# Side-chain swaps in a minibinder against a flavin reductase like domain-containing protein

The target is a bacterial flavin reductase like domain-containing protein.

Target sequence, possibly a single domain: MKAINPNEIKDNFIELIGKEWMLVSAGDKEKFNMMTASWGGVGVLWNRPVVFAFIRPERYTREFIDARNEFTITFLGPEHRKAHSICGSKSGREIDKVAATGLTPLFTEAGNPVFEEARLTLECKVVYKSEIEEAKFLDPTVFPRWYDEKNGNAHIVYIAEILNAWEK

Starting binder sequence: FSENALSEEAEVDGKKYLVVYDPKDNEHYFIDLETGEDVLVDLSDEQFNKLFAVLESFEGFKLRQ

Predicted starting complex, target first:
Amino acid sequence: MKAINPNEIKDNFIELIGKEWMLVSAGDKEKFNMMTASWGGVGVLWNRPVVFAFIRPERYTREFIDARNEFTITFLGPEHRKAHSICGSKSGREIDKVAATGLTPLFTEAGNPVFEEARLTLECKVVYKSEIEEAKFLDPTVFPRWYDEKNGNAHIVYIAEILNAWEK
Amino acid sequence: FSENALSEEAEVDGKKYLVVYDPKDNEHYFIDLETGEDVLVDLSDEQFNKLFAVLESFEGFKLRQ
Repeated sequence: MKAINPNEIKDNFIELIGKEWMLVSAGDKEKFNMMTASWGGVGVLWNRPVVFAFIRPERYTREFIDARNEFTITFLGPEHRKAHSICGSKSGREIDKVAATGLTPLFTEAGNPVFEEARLTLECKVVYKSEIEEAKFLDPTVFPRWYDEKNGNAHIVYIAEILNAWEK
Repeated sequence: FSENALSEEAEVDGKKYLVVYDPKDNEHYFIDLETGEDVLVDLSDEQFNKLFAVLESFEGFKLRQ
């Protein structure tokens, strides 16, 4: 993996996030977890490069994010769809996702999990978190469409600074 | 599966599967038609890619968010 400045990333993040999907990972060498997400953002806030991550509170990975306020975003590329299918449909509470996916975990200097197979990796530190609130929707059709018993609870919004980035 | 679940049979290397997408919770399954079990974790990469192409063809397919 080759270190890069976040400002030098040339990819279209709408394409990466929405079509290649993110692997959101958190924890450390003793225990970590990952999940697939296709909703998110990358941009600039407070004069810093940031990730906007949206995590439902019931997801196992949320516990790991909140424990250390750090996470990584991995873009695996289109050839790793099976890993995303597993991480998007199975819970790490019930299966060993590393064994099931065959991904090769590595750890950053800060102790965060990353994966050798990644084409692009973002190491993030949470600066701010909030919750999506029903009362704040100006379009009243959105909340009931995505937040109910079957879809799950309102997302936690994490705004996290990109501290390091690596590309293949 | 919910009553609005989408499904389609597919055959890979002589073996038959049912590909299922449930829009109720955006879950998906690859069911081995001989055993009735979800075999996602057990598929080879080649088997998975062929079955996943069927899954992606379903109208409205999305990952669980």

All structures and binding outcomes here are computed predictions, not measurements.

## His28→Thr

Is the predicted effect of the binder swap His28→Thr on affinity enhancing, neutral or detrimental?

Detrimental. His28, on the binder's third strand, hydrogen-bonds to the target's Ser85 and rests against it. Threonine may be too short to do the same, although this mutant cannot be placed reliably on the target. The starting binder remains the working design, the best so far and the basis of the next mutant.

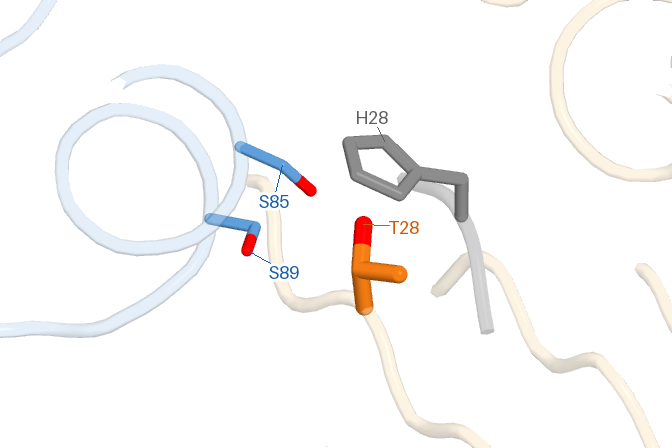
His28→Thr beside target Ser85 and Ser89, with the old side chain gray, the new one orange and target residues blue. Only one of the repeated predictions is pictured each time, with dashes for its possible hydrogen bonds; only those that persist from model to model count as bonds in the text.

## Phe52→Val

How is the Phe52→Val mutant expected to fare compared with the working design?

It fares worse. Phe52 extends from the binder's first helix to the target's Trp21 and Arg81. The mutant's position is uncertain, but a small, branched valine probably cannot cover the surface that the ring does. Phe52 stays.

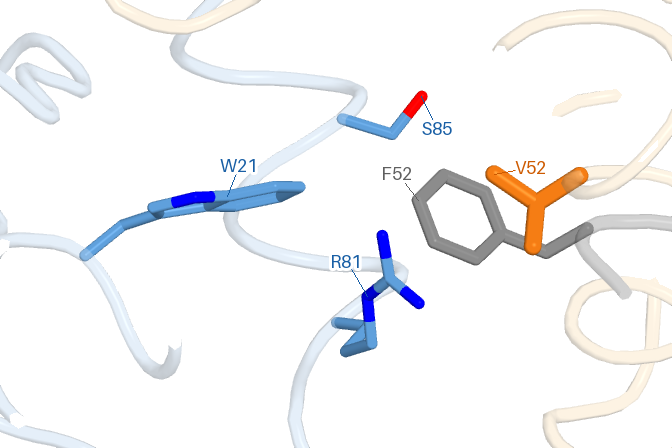
Phe52→Val with target Trp21, Arg81 and Ser85.

## Leu40→Asn

How does Leu40→Asn alter the modelled interaction between binder and target?

The interaction is diminished. Leu40, in a binder loop, lies against the target's Ser85 and Ile86. Polar asparagine is plausibly a poor partner for the hydrocarbon side chain of Ile86, though there is no dependable structure to confirm this. The swap is dropped.

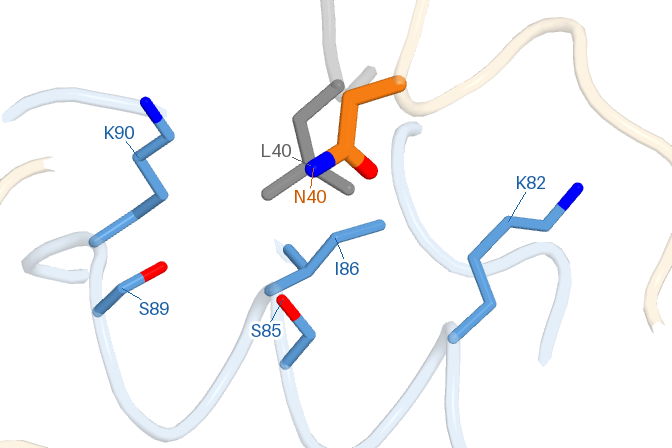
Leu40→Asn among target Lys82, Ser85, Ile86, Ser89 and Lys90.

## Glu56→Asp

Would the binder be predicted to bind better or worse after Glu56→Asp?

Neither; it should be similar. Glu56, on the binder's first helix, only grazes the target's Arg81, so shortening it while keeping its negative charge may cost little. The mutant's own contacts are unresolved, and the working design keeps glutamate.

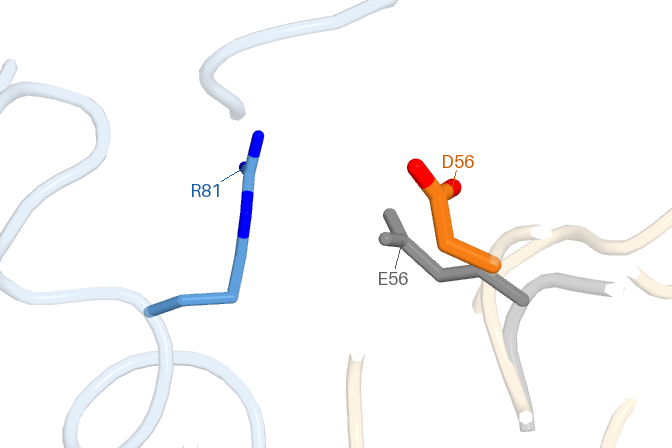
Glu56→Asp next to target Arg81.

## Arg64→Gly

The Arg64→Gly mutant and the working design are predicted to bind about equally. True or false?

False; the mutant is predicted to bind better. Arg64, in the binder's tail, hydrogen-bonds to the backbone of target Gly88 but brings a positive charge close to target Arg59. Gly64 instead uses its backbone to bond with target Ser38, including a main-chain pairing. Binder Leu63 also gains a backbone bond to Ser38 and a contact with Gly88, while binder Gln65 loses its bonds to Ser38 and binder Phe52 leaves target Arg81.

Glycine probably helps by removing the repulsion and letting the tail settle against the target. The swap is carried forward.

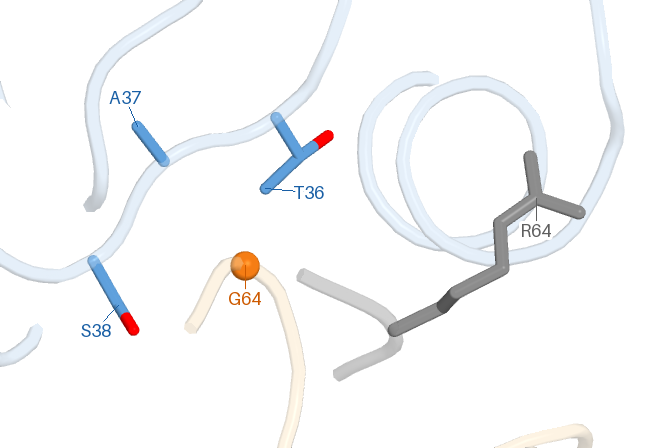
Arg64→Gly near target Thr36, Ala37 and Ser38, with the old binder laid onto the new pose.

## Phe52→Leu

How would you classify the computed effect of Phe52→Leu on affinity: enhancing, neutral or detrimental?

Detrimental. In the working design, Phe52 leans on the target's Trp21. Leucine is also hydrophobic, so the result suggests that the ring's size or flat shape matters, though the model gives no trustworthy placement for the mutant. Phenylalanine is retained.

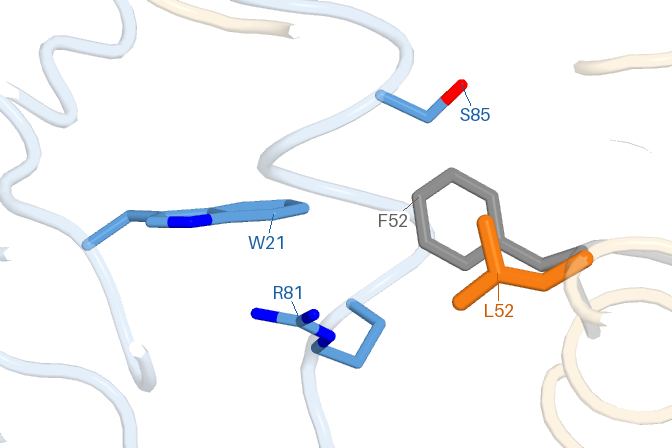
Phe52→Leu with target Trp21, Arg81 and Ser85.

## Gln65→Ser

How does the Gln65→Ser mutant fare against the target in the predictions?

It fares better than the working design and replaces it. With either side chain, the binder's last residue touches target Trp39 and bonds through its backbone to target Arg56 and His155. The differences lie elsewhere: binder His28 gains a backbone bond to target Ser89, binder Phe52 gains contact with target Arg81 and Ser85, and binder Gly64 gives up a bond to target Ser38. A smaller terminal residue may let the binder seat better, but its own contacts do not explain the gain.

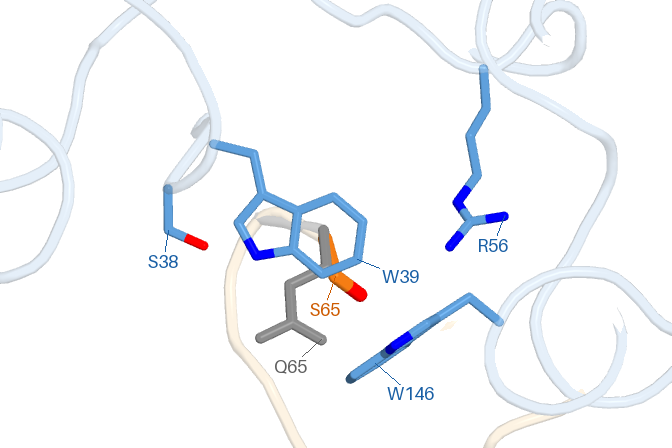
Gln65→Ser among target Ser38, Trp39, Arg56 and Trp146.

## Phe52→Tyr

What does Phe52→Tyr do to the predicted interaction?

It diminishes it. Tyrosine still meets the target's Trp21 and Arg81 but loses phenylalanine's contact with target Ser85, and binder His28 loses its backbone bond to target Ser89. An aromatic ring alone is apparently not enough, and the added hydroxyl may disturb a close fit. The working design is unchanged.

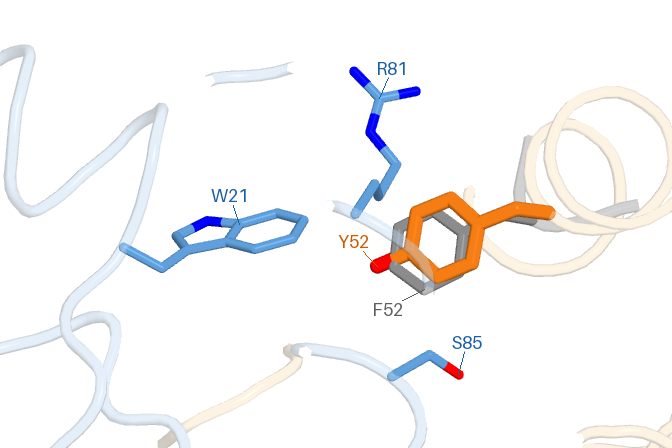
Phe52→Tyr with target Trp21, Arg81 and Ser85.

## Leu40→Lys

Should we expect better or worse binding after Leu40→Lys?

Far worse, by prediction. Leucine's packing against target Ser85 and Ile86 disappears. Lysine hydrogen-bonds to target Ser89 but puts its positive charge near target Lys90. Binder His28 also loses its packing and backbone bond with Ser89, and binder Val41 leaves target Ala100, although binder Gly64 regains a bond to target Ser38. Lost hydrophobic contact and charge repulsion likely add up, and Leu40 stays.

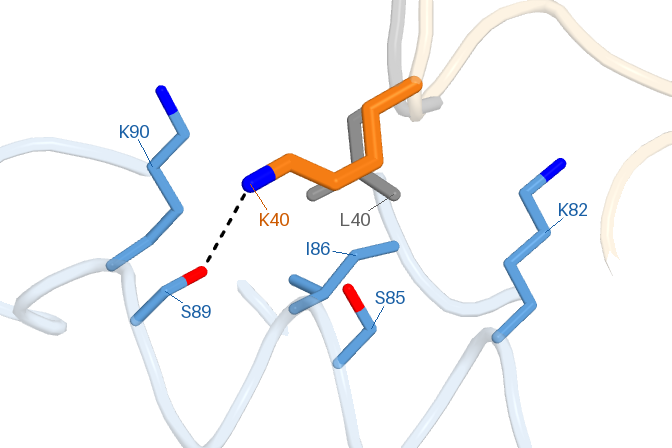
Leu40→Lys among target Lys82, Ser85, Ile86, Ser89 and Lys90.

## Leu63→Val

Leu63→Val leaves modelled binding about where it is. True or false?

False; modelled binding is worse. Leu63, in the binder's tail, nestles among target Trp21, Thr36, His84, Ser85 and Gly88. Valine keeps Trp21, Thr36 and the backbone bond to target Ser38, but seems too short to reach the others. Binder His28 also loses its backbone bond to target Ser89, and binder Phe52 its contact with Ser85. The swap is set aside.

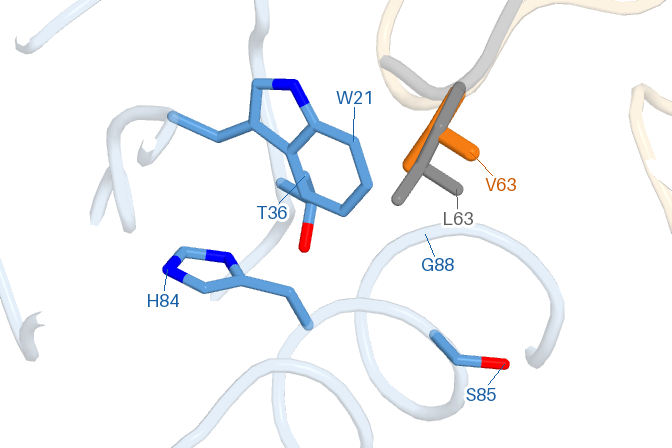
Leu63→Val among target Trp21, Thr36, His84, Ser85 and Gly88.

## Asp25→Lys/Leu63→Ile

Is Asp25→Lys/Leu63→Ile enhancing, neutral or detrimental for predicted affinity?

Strongly enhancing. Binder loop position 25 makes no lasting target contact as either aspartate or lysine. Ile63 gives up target Ser85 and Gly88 but keeps Trp21, Thr36, the backbone bond to Ser38 and, unlike valine, His84. Meanwhile, binder Lys24 gains a hydrogen bond to the backbone of target Glu149, along with packing and a main-chain bond with target Lys150.

The charge reversal may reposition the loop carrying Lys24, and isoleucine may suit its pocket, but neither swap is tested alone, so neither can take the credit. Both enter the working design.

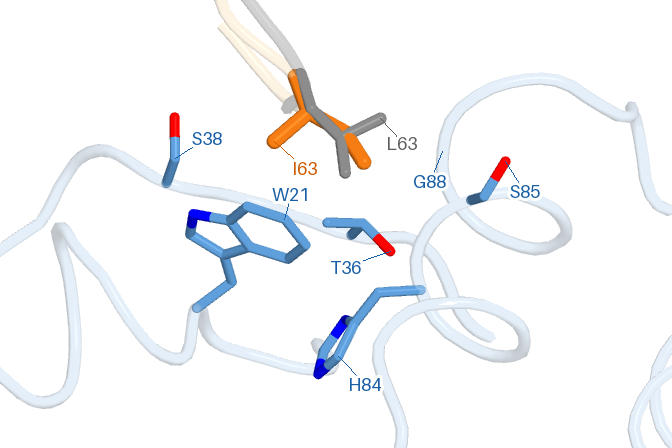
Leu63→Ile among target Trp21, Thr36, Ser38, His84, Ser85 and Gly88.

## Phe48→Asn/Lys62→Arg

Could you say briefly how the Phe48→Asn/Lys62→Arg mutant is expected to fare beside the working design?

It fares worse. Phe48, on the binder's first helix, covers target Arg81, Lys82 and Ser85, whereas asparagine touches only Lys82. In the tail, Lys62 has no stable partner; Arg62 lies against target Trp39 and Trp146 and bonds to the backbone of target Asn151, but approaches the like charge of target Arg56. Contacts also shift around binder Lys24, Ile63 and Gly64.

The missing ring, the new repulsion or both could outweigh the added contacts. Neither swap is kept.

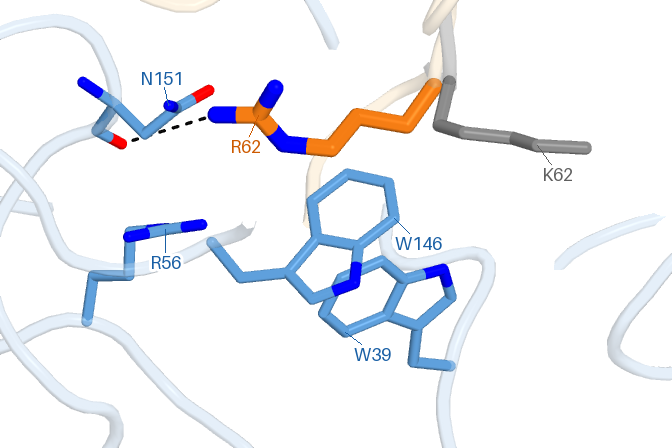
Lys62→Arg with target Trp39, Arg56, Trp146 and Asn151.

## Lys24→Ala/Ser65→Asn

How does Lys24→Ala/Ser65→Asn change the computed interaction?

The interaction is weakened. Binder Lys24 hydrogen-bonds to the target backbone at Glu149, Lys150 and Gly152 and rests on target Lys150 and Asn151. Alanine retains only the packing with Lys150. Asn65 reproduces serine's contacts with target Trp39, Arg56 and His155, while binder Ile63 slips off target His84. The contacts point toward position 24, though the paired swaps leave that unproven. Both are dropped.

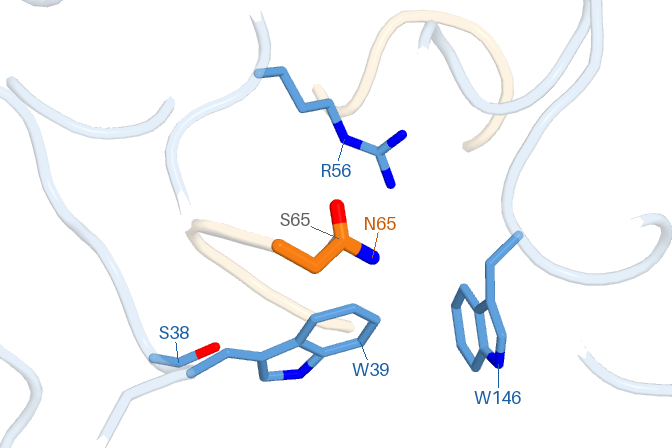
Ser65→Asn among target Ser38, Trp39, Arg56 and Trp146.

## Lys62→Gln

Would predicted binding be better or worse after Lys62→Gln?

Neither; it should be much the same. Where the binder's lysine has no persistent contact, glutamine hydrogen-bonds to target Ser38 and touches target Trp39. These additions bring no clear benefit, perhaps because fixing a flexible polar side chain and stripping its water offsets them. Lys62 remains.

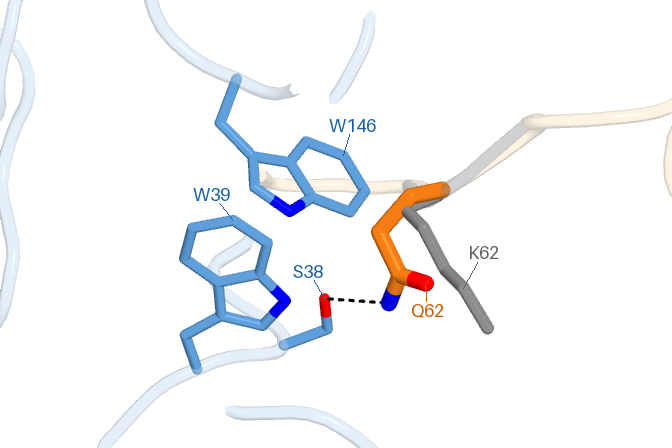
Lys62→Gln with target Ser38, Trp39 and Trp146.

## Asn49→Glu

The Asn49→Glu mutant and the working design have about equal predicted affinity. True or false?

True. Asn49, on the binder's first helix, does not steadily engage the target. Glutamate forms a salt bridge with target Arg81, while binder Lys24 loses its main-chain bond to target Gly152. The changes may cancel, or the bridge may be worth little, as is common on protein surfaces. The swap is not adopted.

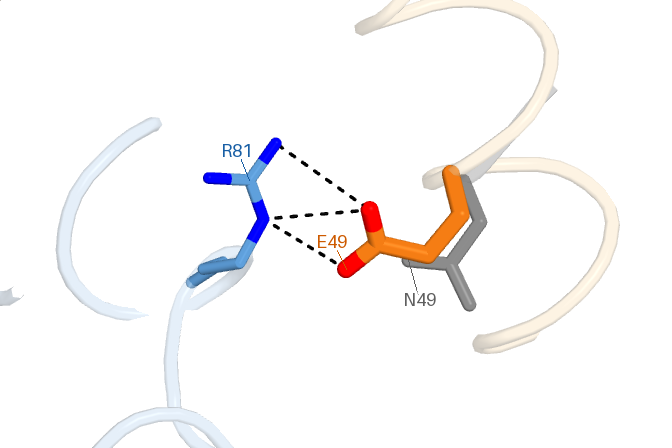
Asn49→Glu next to target Arg81.

## Pro23→His/Asp38→Trp

Which describes the modelled effect of Pro23→His/Asp38→Trp on affinity: enhancing, neutral or detrimental?

Severely detrimental. Both positions sit in binder loops. Pro23 only brushes target Lys150, Asn151 and Gly152, whereas histidine rests on Lys150 and bonds to Asn151. Its neighbour, binder Lys24, however, loses its packing with Lys150 and its bonds to target Glu149 and Gly152. Trp38 lies against target Lys90 but cannot form aspartate's salt bridge with it. Binder Glu27 also nears the like charge of target Glu94, although binder His28 gains contacts with target Gly88 and Ser89.

Either the disturbed loop or the poorer charge pairing could be responsible, and neither swap is retained.

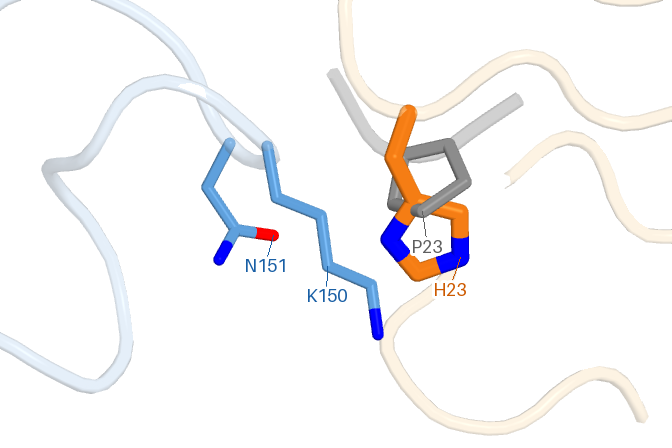
Pro23→His beside target Lys150 and Asn151.

## Val41→Ile

How does the Val41→Ile mutant compare with the working design in the predictions?

It fares about equally. At this binder loop position, both residues touch target Ile86 and Ala100 and make a backbone bond to target Lys82. The extra carbon finds no new partner, and elsewhere binder Lys24 loses its bond to target Gly152 without evident cost. Valine stays.

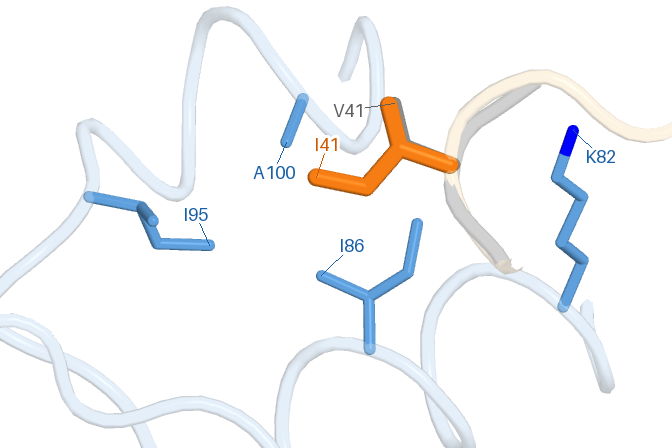
Val41→Ile among target Lys82, Ile86, Ile95 and Ala100.

## His28→Tyr

How is His28→Tyr expected to alter the interaction with the target?

The interaction is greatly diminished. Tyrosine preserves histidine's hydrogen bonds to target Ser85 and its contact with target Ser89, but loses the packing against Ser85 and the backbone bond to Ser89. Farther off, binder Asn4 leaves target Lys150, and binder Lys24 loses its bonds to target Glu149 and Lys150. The larger ring may nudge the binder out of position, so His28 is kept.

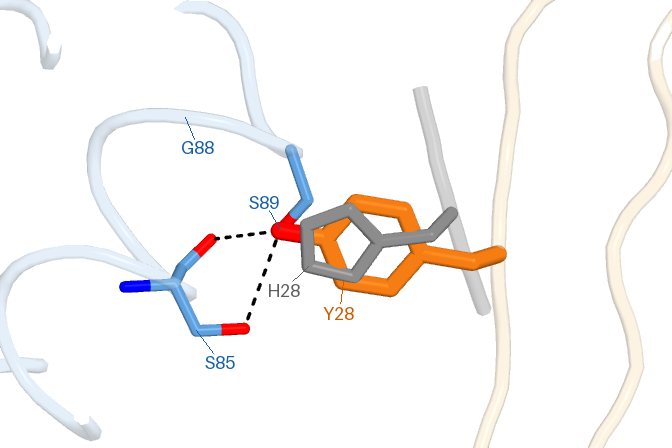
His28→Tyr beside target Ser85, Gly88 and Ser89.

## The resulting design and what the target wants

The best design overall carries Asp25→Lys/Leu63→Ile/Arg64→Gly/Gln65→Ser. It is predicted to bind far better than the start, and its interface is modelled with confidence.

Final binder sequence: FSENALSEEAEVDGKKYLVVYDPKKNEHYFIDLETGEDVLVDLSDEQFNKLFAVLESFEGFKIGS

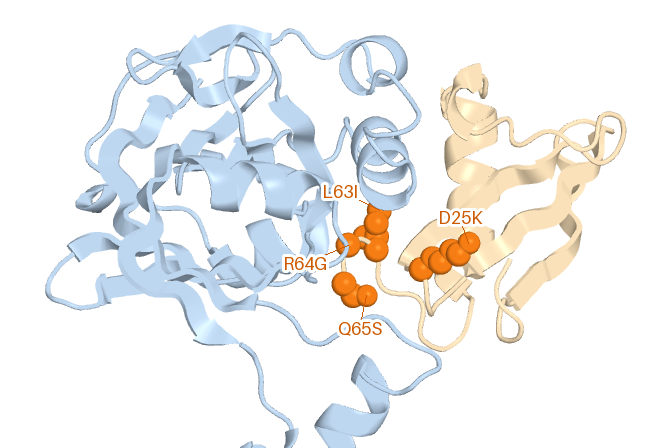
The whole final complex, with the target pale blue, the binder pale orange and side chains that differ from the start as orange spheres.

The predictions favor well-fitted hydrophobic side chains against the target's Trp21 and its helical stretch from Arg81 to Ile86. On the binder, that means phenylalanine at 52 over valine, leucine or tyrosine, leucine at 40 over asparagine or lysine, valine or isoleucine at 41, and probably phenylalanine at 48. Beside target Ser85 and Ser89, binder position 28 does better with histidine than with smaller threonine or larger tyrosine.

In the binder's tail, they favor isoleucine or leucine at 63, long enough to reach target His84, followed by small residues, Gly64 and Ser65, whose backbones bond to the target. Binder Lys24, facing the target loop from Glu149 to Gly152, and binder Asp38, paired with target Lys90, also look worth keeping, though that evidence comes from double swaps.

Binder positions 49, 56 and 62 tolerate the single swaps tried, and extra contacts there need not improve predicted binding. What the predictions disfavor is trimming the hydrophobic anchors, loosening the loop around binder Lys24, and placing positive charge next to the target's Arg59 or Lys90.